Q: A tyrosine sits among the leucines of this site on VapI, a bacterial plasmid maintenance antidote protein with an XRE-type helix-turn-helix domain. How does the 69-residue minibinder meet it?

The target: MITKRRPRHPGALIKRQYLEPLGMTITELGDVLGVSRKTVSELVNEQAGVSPLMAIRLAKAFQTSPELWLNLQQKYDLWNAVQESESLNDISPVNLQTC

The starting binder: SLRERKILKGNIAPHVELYADDADKLEAHLEKHRSNFEKYPELQGLLEKGQALVAENRAAEAAASGLNQ

The predicted pose of the binder on its target:
């Protein structure tokens, strides 16, 4: 899905919507998720994305679906890829009559 | 409780971000949570943000249709 607005990184949403309101530290979230503090830090500082396994961990911790986190990550990645896609303008549709 | 309300806000806000450019889905998501917006004053800013995004998207869609060549 190509969006008109620059989407926020899922890590920024975790920081602003969960850690800050709950007063939860990066270390505490790492303990909840069963991952290192470094792993959480990289996510909330937008240095790493949400993997499928991380989406499951977040969904369990915050009582969401895993798909919420995966779709947020996909939206972010797709938007960035579109911004960098000028080199891909040469791709033509496949001719489907050859089957 | 206050913690439960903070988690509820935290769950609604990511969906507003996810659907920010899809007026139909965003409006449906806001309607799904209407009772929560009515019960919890701290969610009003989020409701207003979501409604503003719906209005902006629908205005842009109307303008695009009016300029359709």

A: All structures and binding effects here are computed, not measured. The binder's first helix hydrogen-bonds to that tyrosine, Y18, through G10 and N11. Binder R3, K6 and I7 lie against target L22, while P14 and H15 cover target L68, and E17 and L18 meet target L72. Binder D21, in the following loop, touches target T3, and L53, in the third helix, touches target R5.

Q: Does the binder gain or lose affinity with L to G at position 18 and D to N at position 21?

A: It is predicted to lose a great deal. Binder L18 rests against target N71 and L72, and D21 against T3. Glycine removes a hydrophobic side chain and may loosen the helix, but the design cannot be placed reliably, and the edits' effects cannot be separated.

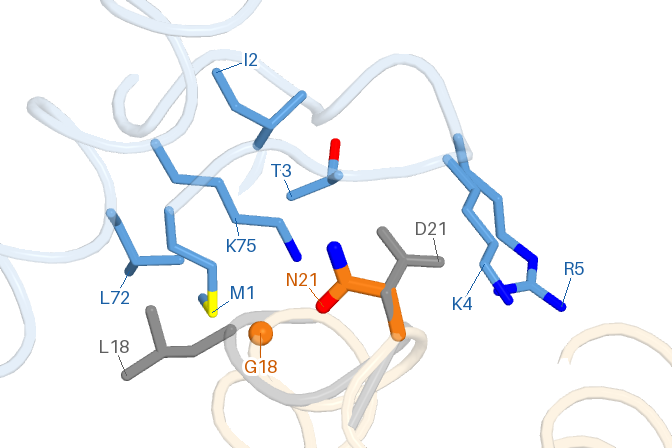
Binder L to G at position 18 and D to N at position 21, overlaid on the earlier pose, with old side chains gray, new ones orange, and target residues including T3, L72 and K75 blue. Throughout, dashed lines are the polar contacts of just the one model drawn; the description keeps to bonds found in a majority of the models.

Q: Does D to Q at position 21, alone, strengthen binding?

A: No, predicted binding gets far weaker. No trustworthy pose shows what becomes of the contact with target T3. Since target R5 and K75 are nearby, aspartate's negative charge or shorter reach may matter.

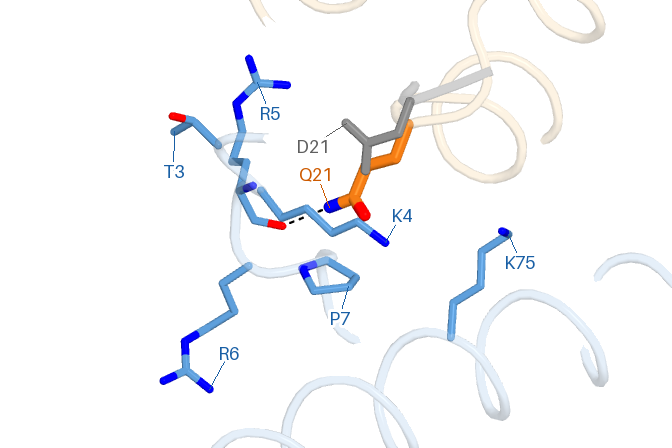
D to Q at position 21, near target T3, R5 and K75.

Q: Which way does affinity move with R to L at position 3 and D to L at position 21?

A: Sharply downward, by prediction. Binder R3 originally touches target L22, and the new arrangement is uncertain. Leucine at 21 plausibly suits its polar surroundings poorly, though either edit could contribute.

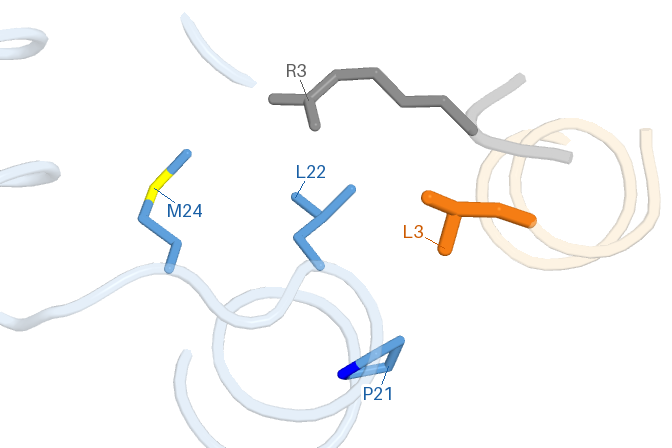
R to L at position 3, near target P21, L22 and M24.

Q: Would V to I at position 16 make a stronger or weaker candidate?

A: Neither; it seems equivalent in the model. Although on the first helix, neither side chain keeps contact with the target, which may explain the tolerance. The edit is not kept.

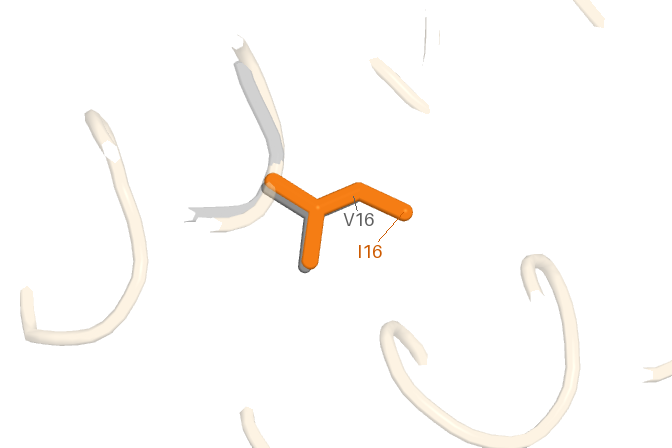
V to I at position 16, with no target residue close enough to draw.

Q: Following G to W at position 10, how does the binder compare with the best design so far?

A: It is expected to bind worse. The backbone of binder G10 hydrogen-bonds to target Y18, and such a close approach may leave little room for tryptophan. The new pose is too uncertain to confirm that.

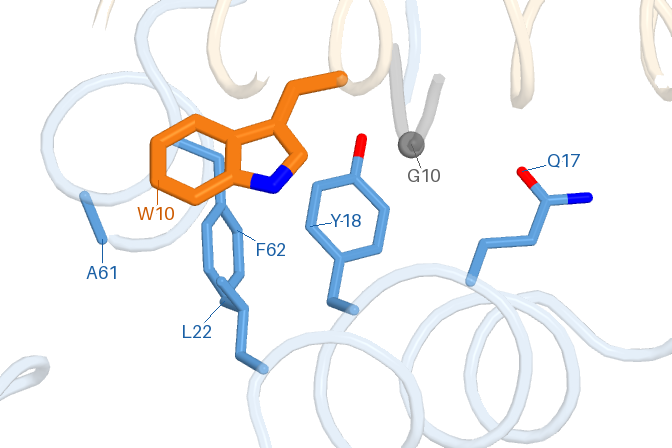
G to W at position 10, near target Y18, L22 and F62.

Q: Would R to K at position 3 with G to S at position 10 be preferred?

A: No, the starting design is predicted to bind better. The fate of the contacts with target L22 and Y18 is unresolved. Lysine keeps the charge, and even serine might crowd position 10, but neither edit is isolated.

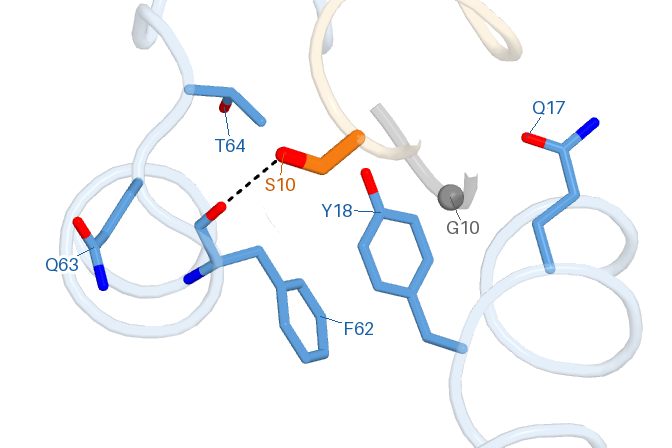
G to S at position 10, near target Q17, Y18 and F62.

Q: Is affinity gained or lost with Y to L at position 19 and D to F at position 21?

A: Much is lost in the prediction, and no dependable pose emerges. Binder Y19, ending the first helix, only grazes target K75. Replacing D21 with an uncharged ring fits the earlier losses, although removing the tyrosine may also hurt.

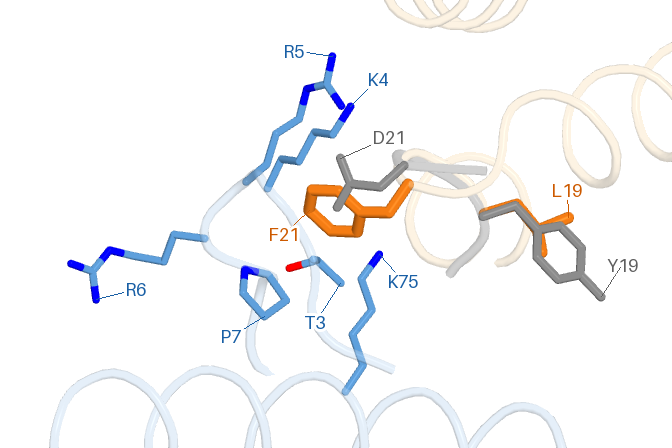
Y to L at position 19 and D to F at position 21, overlaid on the earlier pose near target T3, R5 and K75.

Q: Do H to E at position 33 and V to I at position 54 strengthen binding?

A: Yes, predicted binding strengthens, and both enter the best design so far. These positions, in the second and third helices, make no lasting target contact before or after. Binder N11 gains packing against target T64, suggesting an indirect effect that cannot be assigned to either edit.

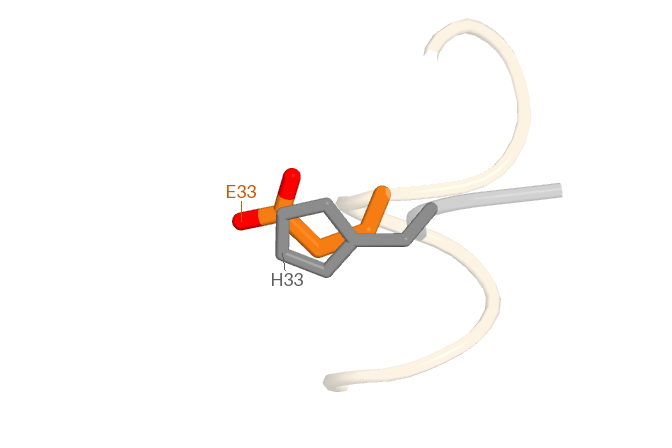
H to E at position 33, with no target residue close enough to draw.

Q: From that design, where does affinity go with D to N at position 21 alone?

A: Far downward, as computed. In the best design so far, binder D21 forms salt bridges with target R5 and K75 and hydrogen-bonds to T3 and the K4 backbone. Asparagine hydrogen-bonds to target T3 and R5 but loses the salt bridges and K4. Its size is nearly the same, so charge is the likely difference.

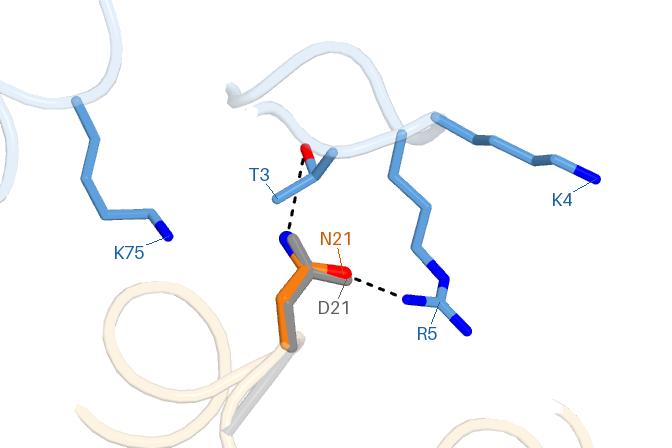
D to N at position 21, near target T3, K4, R5 and K75.

Q: Is the candidate stronger or weaker with R to Y at position 3 and D to Q at position 21?

A: Weaker, the model suggests. Tyrosine still lies against target L22. Glutamine touches target T3 and hydrogen-bonds to K75, but the salt bridges disappear, as do hydrogen bonds from binder A20 and N57 to target R5. That points toward position 21 without isolating it.

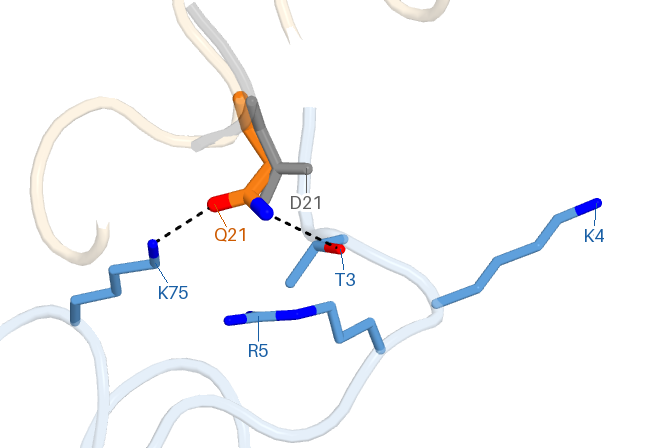
D to Q at position 21, near target T3, K4, R5 and K75.

Q: How does the binder compare after E to K at position 17?

A: It is predicted to bind far worse. Binder E17 hydrogen-bonds to the backbone of target R8 and nestles against R8, L13 and L72. Lysine cannot accept that bond and brings positive charge toward a basic stretch, a plausible explanation in the absence of a reliable pose.

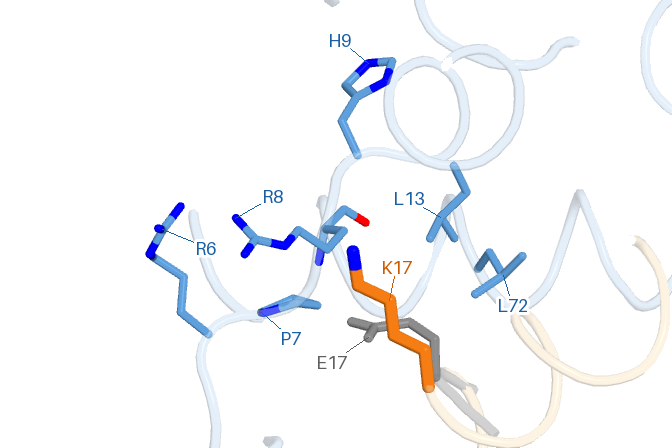
E to K at position 17, overlaid on the earlier pose near target R8, L13 and L72.

Q: Would N to S at position 11 be preferred?

A: No, the best design so far is expected to bind better. Binder N11 hydrogen-bonds to target Y18 and the F62 backbone, and touches T64. Serine, apparently too short, offers only a backbone hydrogen bond to Y18. Binder D21 also loses some contact with target T3 and K4.

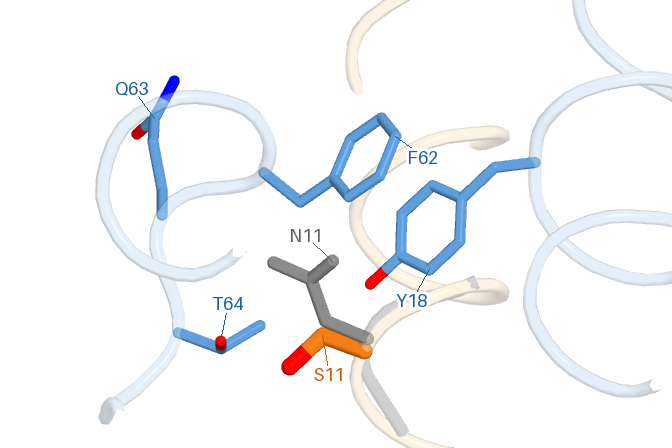
N to S at position 11, near target Y18, F62 and T64.

Q: Does E to Q at position 17 gain or lose affinity?

A: It loses predicted affinity. Glutamine preserves the contacts with target R8, L13 and L72, but its backbone no longer bonds to target K75, against which binder L18 now packs. Together with the larger loss for lysine, this suggests a preference for negative charge.

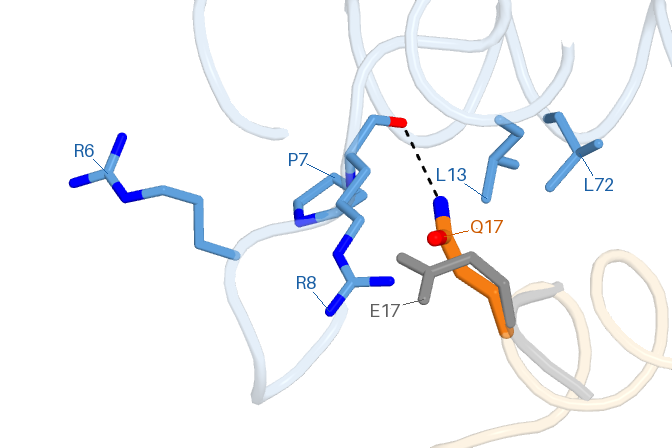
E to Q at position 17, near target R8, L13 and L72.

Q: Does A to S at position 13 strengthen binding?

A: No, modelled binding gets weaker. Serine keeps alanine's contact with target Q17 and adds a hydrogen bond to it, while binder N11 gains packing against target Y18. The contacts do not explain the loss; serine's lower helix propensity might.

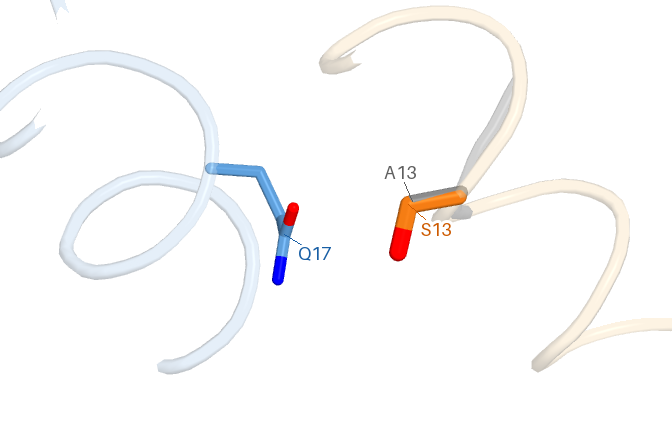
A to S at position 13, beside target Q17.

Q: Which direction does affinity take with N to L at position 57?

A: Steeply downward, by prediction. Binder N57 hydrogen-bonds to target R5 from the third helix, whereas leucine holds no contact. Binder A20 loses its bond to R5 too, and D21 loses its R5 salt bridge and its bond to the target K4 backbone. N57 therefore seems to brace a wider polar network.

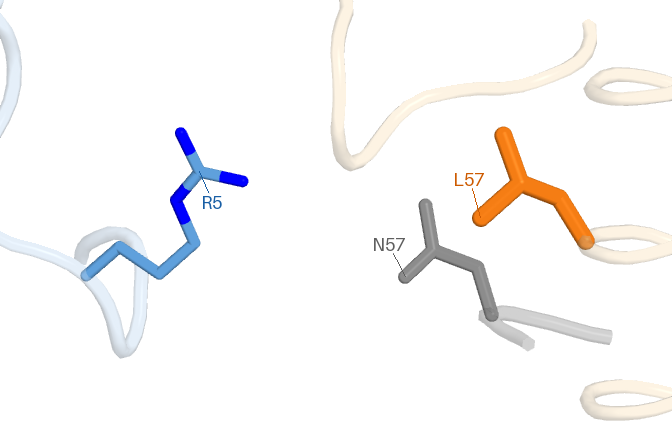
N to L at position 57, beside target R5.

Q: Would H to F at position 29 make a stronger or weaker candidate?

A: Stronger, according to the model, and the edit is carried forward. Neither residue steadily touches the target from this second-helix position, so contacts offer no explanation. Phenylalanine may improve the binder's internal packing.

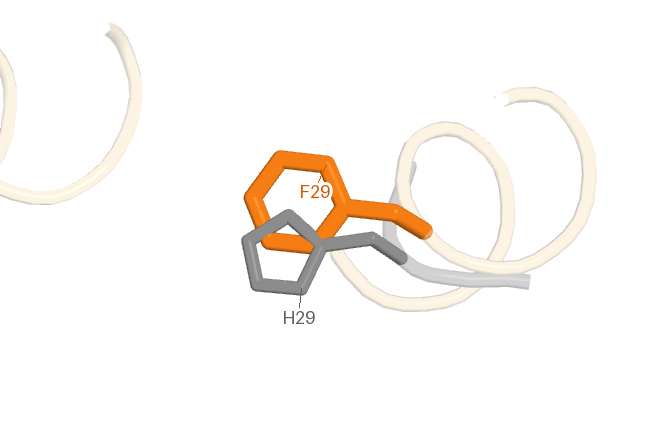
H to F at position 29, with no target residue close enough to draw.

Q: How does binding compare after P to D at position 14 and L to G at position 18?

A: It is computed to be far worse, with no credible pose. Binder P14 covers target L68, and L18 covers N71 and L72. Placing a charge beside these leucines and stripping away a hydrophobic side chain could each be costly.

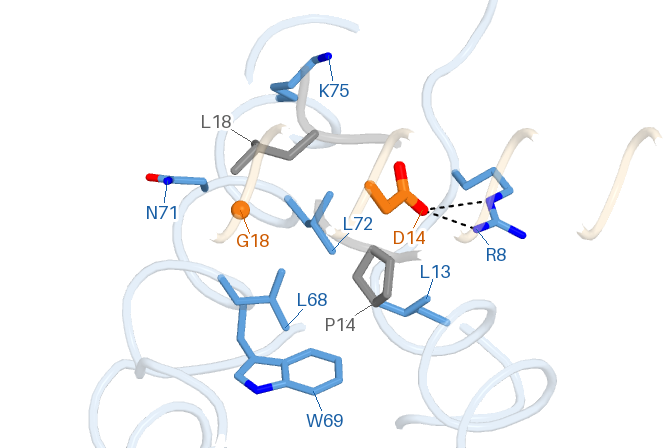
P to D at position 14 and L to G at position 18, near target L68, N71 and L72.

Q: Would P to S at position 14 be preferred over the best design so far?

A: Yes, it is predicted to bind far better, and it is kept. Serine retains the contact with target L68 and adds a hydrogen bond to Y18. Binder N11 gains packing and a backbone bond with that tyrosine, and I7 reaches target F62. Removing proline may also relax the helix.

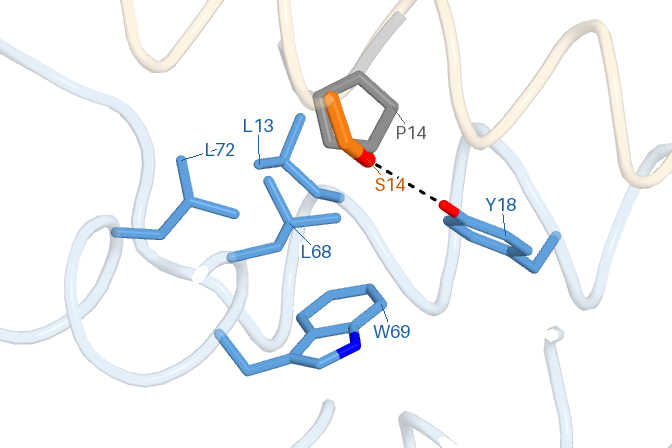
P to S at position 14, near target Y18, L68 and W69.

Q: Which design is best overall?

A: That one, predicted to bind far better than the start. It combines P to S at position 14, H to F at position 29, H to E at position 33 and V to I at position 54.

Its sequence: SLRERKILKGNIASHVELYADDADKLEAFLEKERSNFEKYPELQGLLEKGQALIAENRAAEAAASGLNQ

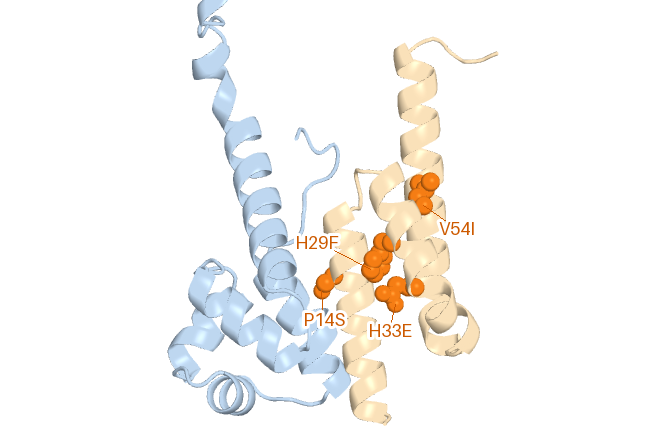
The final complex, with the target pale blue, the binder pale orange and side chains that differ from the start as orange spheres.

Q: What does this target want from a binder?

A: The predictions favor a helix that surrounds target Y18 with hydrogen-bond partners: a compact glycine at binder position 10, asparagine at 11 and serine at 14. Hydrophobic packing flanks them, with binder I7 against target L22 and F62, and binder L18 against target L68 and L72. The target's basic residues favor acidic partners, binder E17 and especially D21, with N57 helping to hold target R5. Away from the interface, binder F29 and the pairing of E33 with I54 are favored.

The predictions argue against neutralizing binder position 17 or 21, reversing the charge at 17, adding bulk at 10, shortening 11 or putting leucine at 57. They also prefer alanine to serine at 13, so an added hydrogen bond is not in itself an improvement.